# An antibody Fv against a phage JAB domain protein

The target was a JAB domain-containing protein from unclassified Caudoviricetes, possibly just one domain of it: MRLVEVAPDLPQHTLDLLELMAICDAPFESCGVVLKDGSVCRYENVCDEPEHGFDATLEHDLEAVDIIWHSHPNGLQWPSRQDMPTIEEVTGYGHEIRWGIITPGGHINVYVMK

The starting Fv was: VH: QVQLVQSGAEVKKPGSSVKVSCKASGGTLKNTLVSWVRQAPGQGLEWMGWIYVTKGKTNYAQKFQGRVIITADESSNTAYMELNSLKSEDTAVYYCAKHQDPKYRISTGGRPHPLDIWGQGTMVTVSS VL: DIVLTQTPLSLPVSLGDQASISCRSSQSLLYGGGNNYLHWYLQKPGQSPKLLIYKASDRYSGVPDRFSGSGSGTDFTLKISRVEAEDLGVYFCSQYQFGRPYTFGAGTKLELK

In silico complex, binder last:
């Protein structure tokens, strides 16, 4: 399986909210979801080393989720090697989830696992 | 809070099949993994496979591939394990166990998946 | 498959003793976020296993603080500071990585001298 970048297909107001959340949490990783209804939900990152990872309670049914996202304050636009276990696991369960990475400048890159 | 209750003991002849049920109460198996683990008399623990209850995806240990079928019924909150072509070596206690949740956590590095809740076990005896 | 080797296989004790059980992994269990995905279970006679310790050192809910886990990478230890009668049974370490088999150590029987 491999990650493939896809168009975000999100309205500008959603992109703006994601940027704001990532900016507000820097230098810590921000994380959350975009729901299929278009809502943006930020989760509290309780990772022991929040500048380098995220750990959050999943508060939504995965079938209601369009995108699981987190920020990379270090500028990496791609999921890190450490992000891949979660992506592979959720994909392995058969959920159709897109994966979002937000970097400095507020741009989100969106990926799907093929 | 979650409790797993398994079906009763079974005595089987070689070549037959057994199907053990594992019903959850006090919580849902939705978006959880349920594993089946067996223990022959006086022996250690042997993982057989898991099911992701909501989507029905399974993963089987190589040793049991082709003989084990793990299923679940989300509406009845029950998982099942069927073992076919039984041999005397399959005499064991069979446990279901719930993985501590990927549905509760997302994280860098994935999830640790300890088996936090175990059923009481089902003795399956295979004798001619 | 990741092989877990427990020592000793049998550990005779007197009540009140400190007990120490080792688990060695054939591959590192140190994953992202600095976490070691090594777990400990106790199986008392006639009972199903119960989770004691997960992620090498985190006590599961309701587990007494006389149980502690330590170690990293390939070498892990479970300690019981003062053995009580209810602690007797077989201790298993285990590990899991998604997409690979869930594996267990062979067990360590904690029993009275």
């Amino acid at each position: 399986m491999r990650l493939v970048e896809v168009a975000p297909d999100l309205p500008q107001h959603t992109l703006d909210l994601l940027e704001l959340m990532a900016i507000c949490d820097a230098p810590f990783e921000s994380c959350g979801v975009v729901l299929k209804d278009g809502s943006v939900c930020r989760y509290e990152n309780v990772c022991d080393e929040p500048e380098h990872g995220f750990d959050a309670t999943l508060e939504h049914d995965l079938e209601a989720v369009d995108i699981i996202w987190h920020s990379h304050p270090n500028g990496l636009q791609w999921p890190s090697r450490q992000d891949m276990p979660t992506i592979e696991e959720v994909t392995g369960y058969g959920h159709e989830i897109r994966w979002g990475i937000i970097t400095p400048g507020g741009h989100i890159n969106v990926y799907v696992m093929k | 809070q979650v409790q797993l209750v398994q079906s009763g003991a079974e005595v089987k002849k070689p070549g037959s099949s057994v199907k053990v049920s594992c019903k959850a109460s006090g919580g849902t198996l939705k978006n959880t993994l349920v594993s089946w683990v067996r223990q022959a008399p006086g022996q250690g623990l042997e993982w057989m496979g898991w099911i992701y209850v909501t989507k029905g995806k399974t993963n089987y240990a190589q040793k049991f591939q082709g003989r084990v079928i793990i299923t679940a019924d989300e509406s009845s909150n029950t998982a099942y394990m069927e073992l076919n072509s039984l041999k005397s070596e399959d005499t064991a206690v069979y446990y279901c166990a719930k993985h501590q949740d990927p549905k509760y956590r997302i994280s860098t590095g994935g999830r640790p998946h300890p088996l936090d809740i175990w059923g009481q076990g089902t003795m399956v005896t295979v004798s001619s | 498959d990741i092989v877990l080797t427990q020592t000793p296989l049998s550990l005779p004790v007197s009540l009140g003793d400190q007990a120490s059980i080792s688990c060695r992994s054939s591959q590192s269990l140190l994953y992202g976020g600095g976490n070691n995905y090594l777990h400990w279970y106790l199986q008392k006679p006639g009972q199903s296993p119960k989770l004691l310790i997960y992620k090498a050192s985190d006590r599961y809910s309701g587990v007494p603080d006389r149980f502690s886990g330590s170690g990293s990478g390939t070498d892990f230890t479970l300690k019981i500071s003062r053995v009580e009668a209810e602690d007797l049974g077989v201790y298993f370490c285990s590990q899991y990585q998604f997409g690979r088999p869930y594996t267990f150590g062979a067990g360590t029987k904690l029993e009275l001298k």

Numbering is sequential along each chain. Binder residues are marked VH or VL, and unmarked residues belong to the target. All structures and binding outcomes here came from computer models of the complex, not from measurements.

The site combined a strand, D55 to T57, with helical residues from Q82 to Y93. CDR-H3 ran along the strand, making backbone hydrogen bonds to F54, A56 and L58, while VH I106 packed against Y43, F54, A56, L58 and I68. VH L33, VH Y52 and VL F98 were among the residues gathered around Y93. Salt bridges tied VH K30 to D61, VH K55 to E63, and VH R105 and R111 to D55.

Each variant was built from and compared with the best design so far, the incumbent.

## The contacts around Y93 and H95

With VH K55F + VH H113G + VL G32H, predicted affinity fell sharply. VH K55 had paired with E63 and lain against Y93 and H95, VH H113 had hydrogen-bonded to E89, and the VL G32 backbone had bonded to Q82. The variant could not be placed reliably, so its contacts were unknown. Removing two polar side chains that faced acids was a plausible cause.

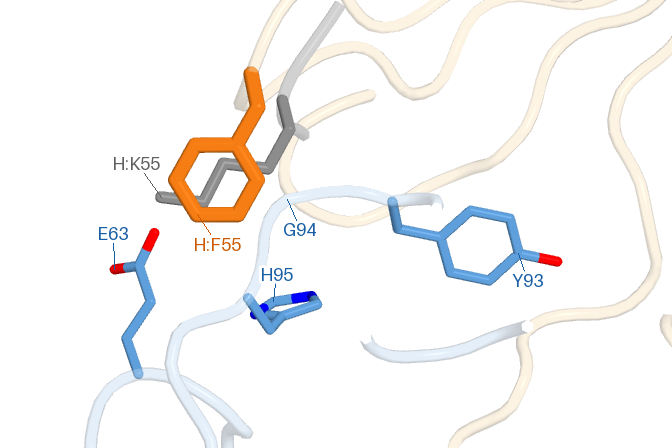
VH K55F near E63, Y93, G94 and H95, with the old side chain gray, the new one orange and target residues blue. Each close-up shows one of several predicted models, with close polar atoms joined by dashes; the text follows the consensus of the predictions, so the two can differ.

VH L33R + Y52F + S107L produced a large predicted loss, again without a dependable structure. Phenylalanine lacks the hydroxyl with which VH Y52 probably bonded to H95, and arginine put a charge where VH L33 had rested on Y93. Leucine also added bulk at VH 107, beside D55. Any of these could have contributed.

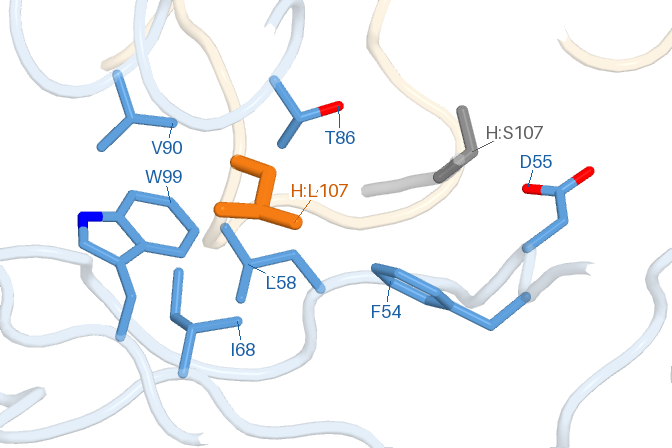
VH S107L, laid onto the earlier design's pose, near F54, D55, L58 and T86.

The modelled interaction got much weaker with VH Y52A + VH T108L + VL Y31E, and no trustworthy binding mode emerged. Alanine removed the ring that had covered Y93 and H95, while leucine could not supply the side-chain hydrogen bond from VH T108 to the F54 backbone. VL Y31 had only grazed Q82. The starting design remained the incumbent.

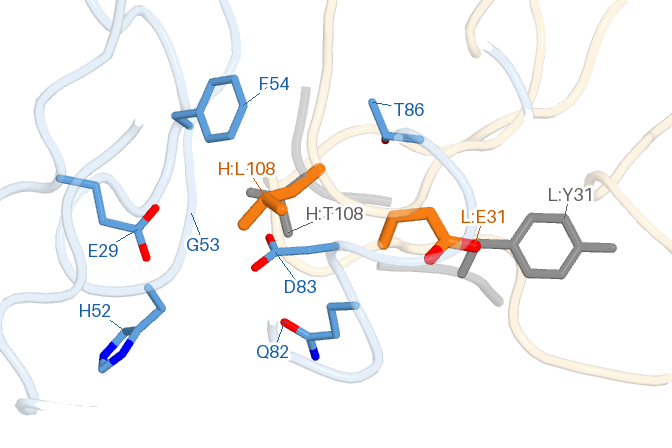
VH T108L and VL Y31E, with G53, F54, Q82 and D83.

## CDR-H3 along the strand

VH S107Q alone was predicted to be harmless, though no improvement, and was not kept. Glutamine packed on D55 as serine had, and the hydrogen bond to T86 survived, as suits a bond made through the binder's backbone. VH R105 lost its packing on A56 at no evident cost.

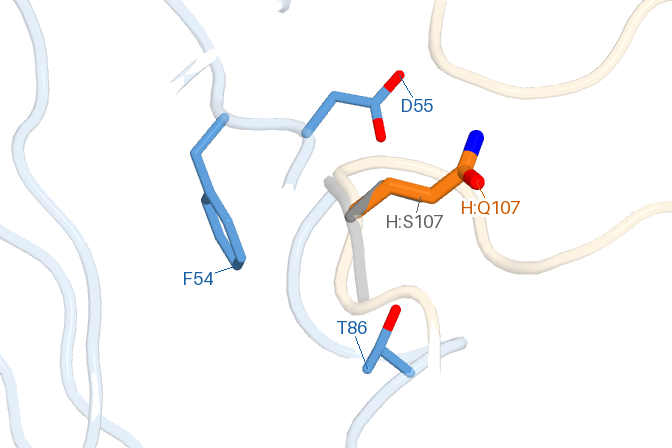
VH S107Q beside F54, D55 and T86.

Predicted affinity rose with VH P102R + K103L + T108S, which became the incumbent. VH K103 had made no lasting contact, whereas leucine reached Y93, a ring well suited to a nonpolar partner. VH S108 kept threonine's hydrogen bonds to F54 and packed on that residue instead of G53 and Q82. VH 102 stayed clear of the target. The leucine offered the simplest explanation, but it was not tested alone.

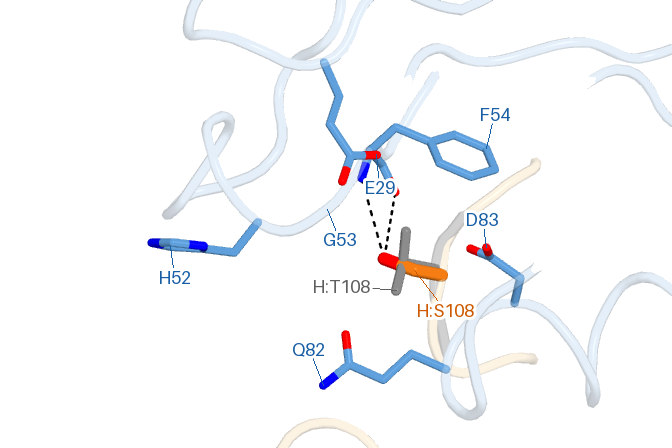
VH T108S among H52, G53, F54 and Q82.

VH K57Q + R102D + S107Q brought a predicted gain and was carried forward. VH Q57 lay on Y93 like the lysine before it, VH D102 made no steady contact, and VH Q107 stayed on D55 but lost the bond to T86. Nearby, VH R111 traded a salt bridge with E89 for a hydrogen bond to T86, while VH R105 and I106 picked up packing on A56 and L58. The loop may have settled better, but the contacts did not single out a cause.

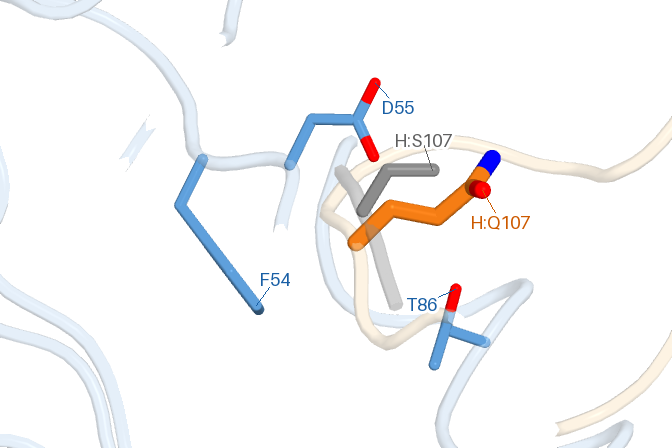
VH S107Q with neighbouring F54, D55 and T86.

## Where CDR-H3 meets CDR-H1 and CDR-H2

VH L33P + K55N + L103K was predicted to be very harmful. VH P33 hardly reached Y93, VH N55 gave up the E63 salt bridge and most of its packing, and VH K103 left L62 and Y93. The bonds from VH K30 to D61 and VH Y52 to H95 also vanished, as did VH W50's contact with Y93, suggesting that this whole side had loosened.

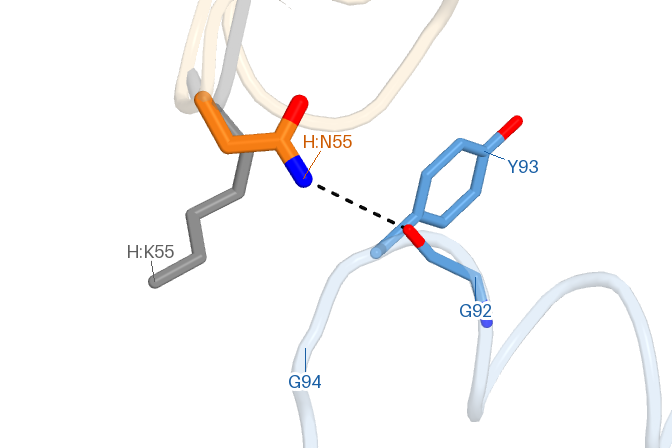
VH K55N near G92, Y93 and G94, with the old binder laid onto the new pose.

A steep predicted loss followed VH Y104L + Q107S + R111N. VH L104 preserved the backbone bond to L58, and VH S107 recovered the one to T86. VH N111, however, lost arginine's bond to T86 and only brushed E89. Because serine and glutamine had earlier been interchangeable at VH 107, suspicion fell on losing the long, positive arginine near an acid, or on losing the tyrosine ring.

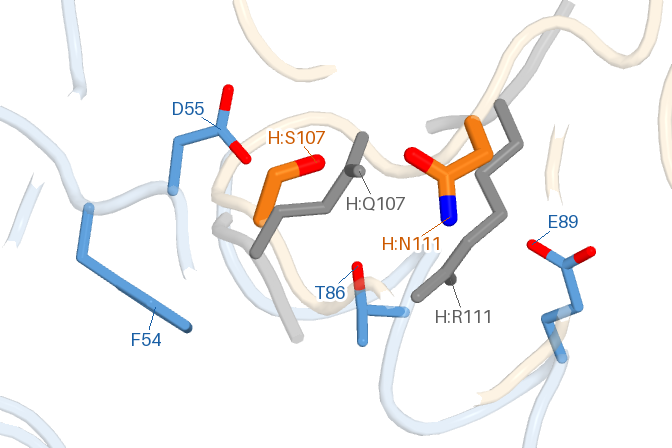
VH Q107S and R111N, with F54, D55, T86 and E89.

For VH K55P + L103K + Q107S, the modelled interaction was far weaker. Proline forfeited the E63 salt bridge and the packing on G94 and H95, VH K103 found no stable partner, and VH K30 parted from D61. New bonds from VH S107 and G110 to T86, and from VH R111 to E89, evidently did not compensate. Both reversions of VH L103 had accompanied changes at VH 55, so the two effects could not be separated.

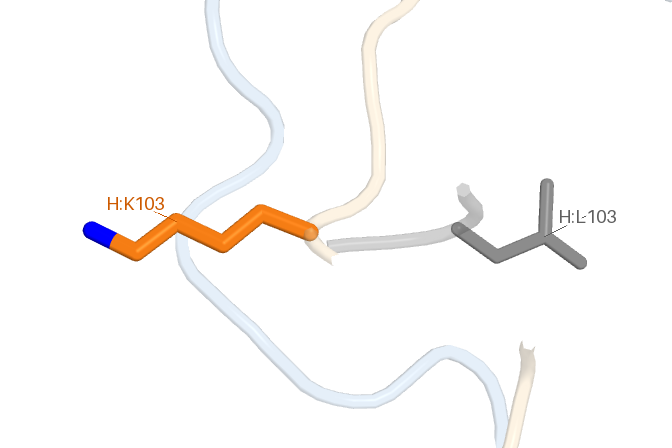
VH L103K, with the old binder laid onto the new pose and no target residue close enough to draw.

Predicted affinity fell with VH K55L + S108W + G109S. Leucine retained G94 and H95 but lost Y93 and could not pair with E63. Tryptophan spread over G53, F54 and Q82, yet gave up serine's side-chain bond to the F54 backbone. VH S109 bonded to T86 in place of glycine's backbone link to Q82. The extra nonpolar surface seemed a poor exchange for these polar contacts.

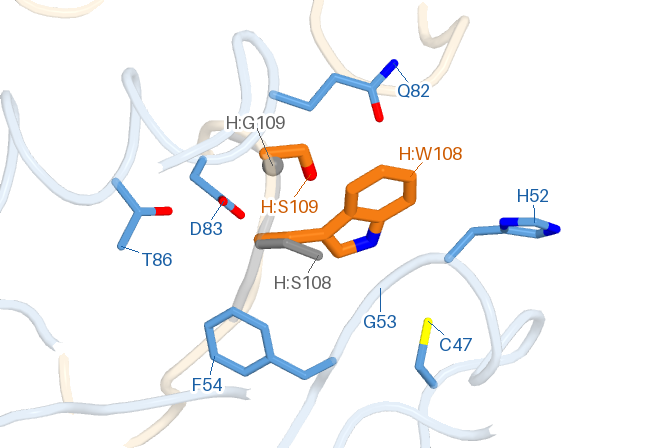
VH S108W and G109S near G53, F54, Q82 and T86.

VH Y52R + R105T + S108K caused a large predicted loss and yielded no reliable complex. The changes removed the ring on Y93 and H95, the arginine engaging D55 and T57, and the small hydroxyl beside F54. Although the site was rich in acids, positive charge in new places apparently could not replace those specific contacts.

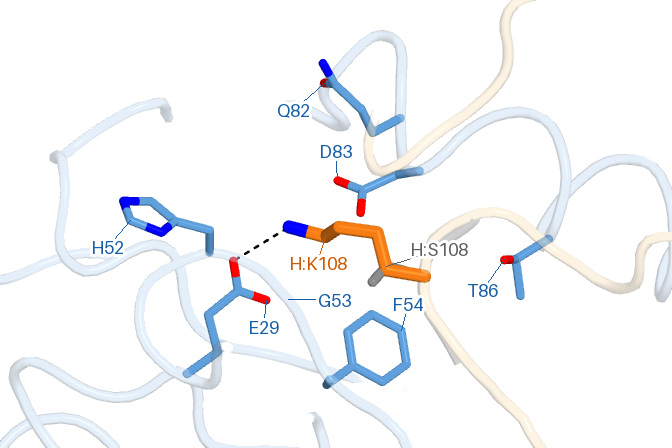
VH S108K among E29, G53, F54 and D83.

With VH L33V + Y52D + L103I, predicted affinity dropped a long way. VH V33 scarcely met Y93, VH D52 kept Y93 but lost H95, and VH I103 left both L62 and Y93. VH W50 and Q57 also came off Y93, and VH K30 off D61. Isoleucine is as hydrophobic as leucine, so shape may have mattered, though the aspartate could have disturbed the whole cluster. The incumbent stayed.

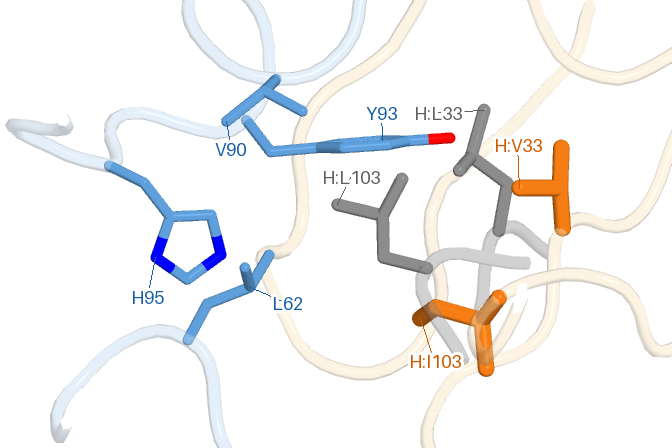
VH L103I and L33V, with L62, V90, Y93 and H95.

## The rim at L62 and Q82

VH N31Y was predicted to be helpful and became the incumbent. Asparagine had made no persistent contact, whereas tyrosine packed on L62 and hydrogen-bonded to its backbone. A ring tipped with a hydroxyl suits a spot offering both a nonpolar side chain and an accessible backbone. This single change earned the credit, even though VH I106 lost L58 and VH H113 lost contacts with E89 and Y93.

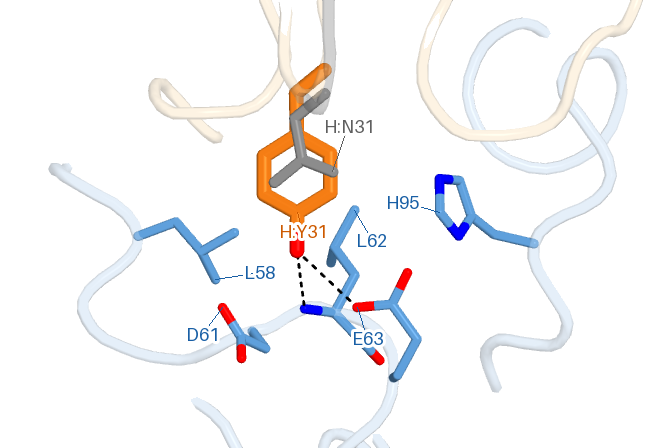
VH N31Y beside L58, D61, L62 and E63.

VH L33V + VL G32N + VL G33N left predicted affinity about level and was not adopted. This time VH V33 stayed on Y93, hinting that valine alone had not caused the earlier loss. VL N32 gained packing and a hydrogen bond at R81, and VL N33 added packing to the existing bond with Q82. VH I106 regained L58, while VH R111 lost T86. More contacts did not add up to a gain.

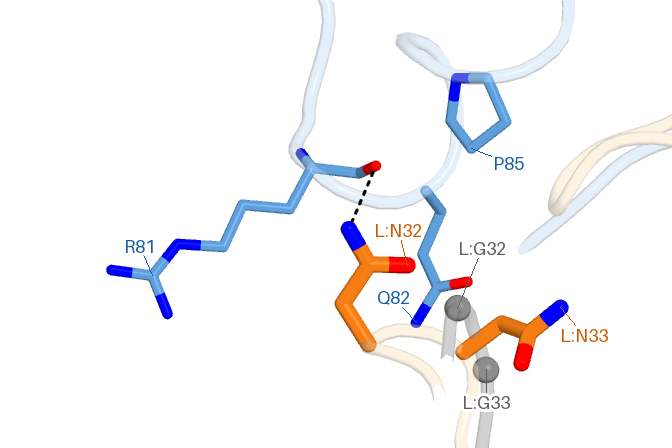
VL G32N and G33N against R81, Q82 and P85.

The modelled interaction weakened with VH Y52D + VH R111F + VL G32Y. Aspartate again kept Y93 but lost H95, while phenylalanine packed on T86 and E89 without arginine's hydrogen bond. VH Q57 and I106 also lost Y93 and Y43, respectively. VL Y32 bonded to R81 and lay across R81, Q82 and P85, but any benefit was apparently outweighed.

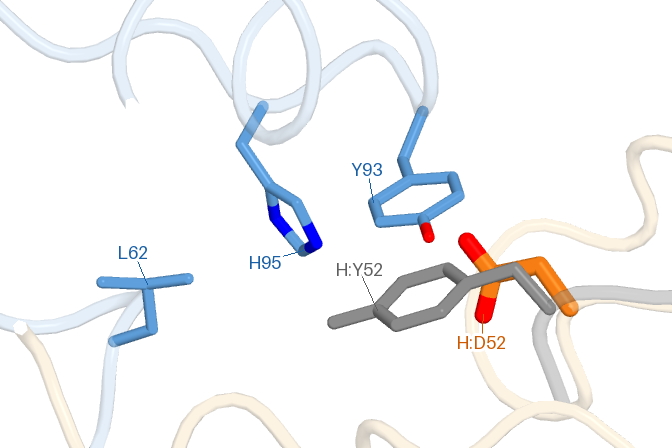
VH Y52D near L62, Y93 and H95.

## The interface as a whole

The best design carried VH N31Y + K57Q + P102D + K103L + S107Q + T108S. Its interface was modelled with confidence, and its predicted affinity was far above that of the start.

Its sequence was: VH: QVQLVQSGAEVKKPGSSVKVSCKASGGTLKYTLVSWVRQAPGQGLEWMGWIYVTKGQTNYAQKFQGRVIITADESSNTAYMELNSLKSEDTAVYYCAKHQDDLYRIQSGGRPHPLDIWGQGTMVTVSS VL: DIVLTQTPLSLPVSLGDQASISCRSSQSLLYGGGNNYLHWYLQKPGQSPKLLIYKASDRYSGVPDRFSGSGSGTDFTLKISRVEAEDLGVYFCSQYQFGRPYTFGAGTKLELK

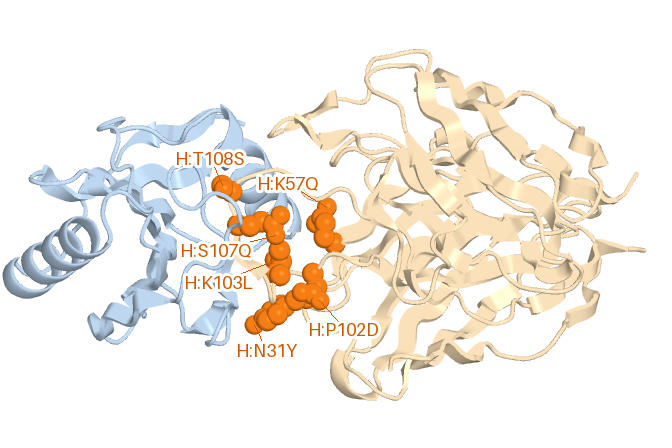
The whole final complex, with the target pale blue, the binder pale orange and side chains that differ from the start as orange spheres.

The predictions favored a CDR-H3 paired with the backbone of F54, A56 and L58, with hydrophobic VH I106 against Y43, F54 and I68, and positive VH R105 at D55. They favored a small hydroxyl side chain at VH 108 and arginine at VH 111, near T86 and E89. VH 107 accepted serine or glutamine.

Around Y93 and L62, they favored aromatic and nonpolar cover: VH Y52 reaching H95, VH L103 on L62, V90 and Y93, leucine or valine at VH 33, and VL F98. VH Y31 was the only improvement isolated by a single change. Lysine was preferred at VH 55, although its E63 salt bridge was absent from the final model, so its packing on G94 and H95 may also count.

The predictions argued against replacing VH Y52 or K55, enlarging VH 108, and trading established polar contacts for bulk. Every such variant had a predicted loss, but each carried several changes, so these warnings apply most firmly to the combinations tried.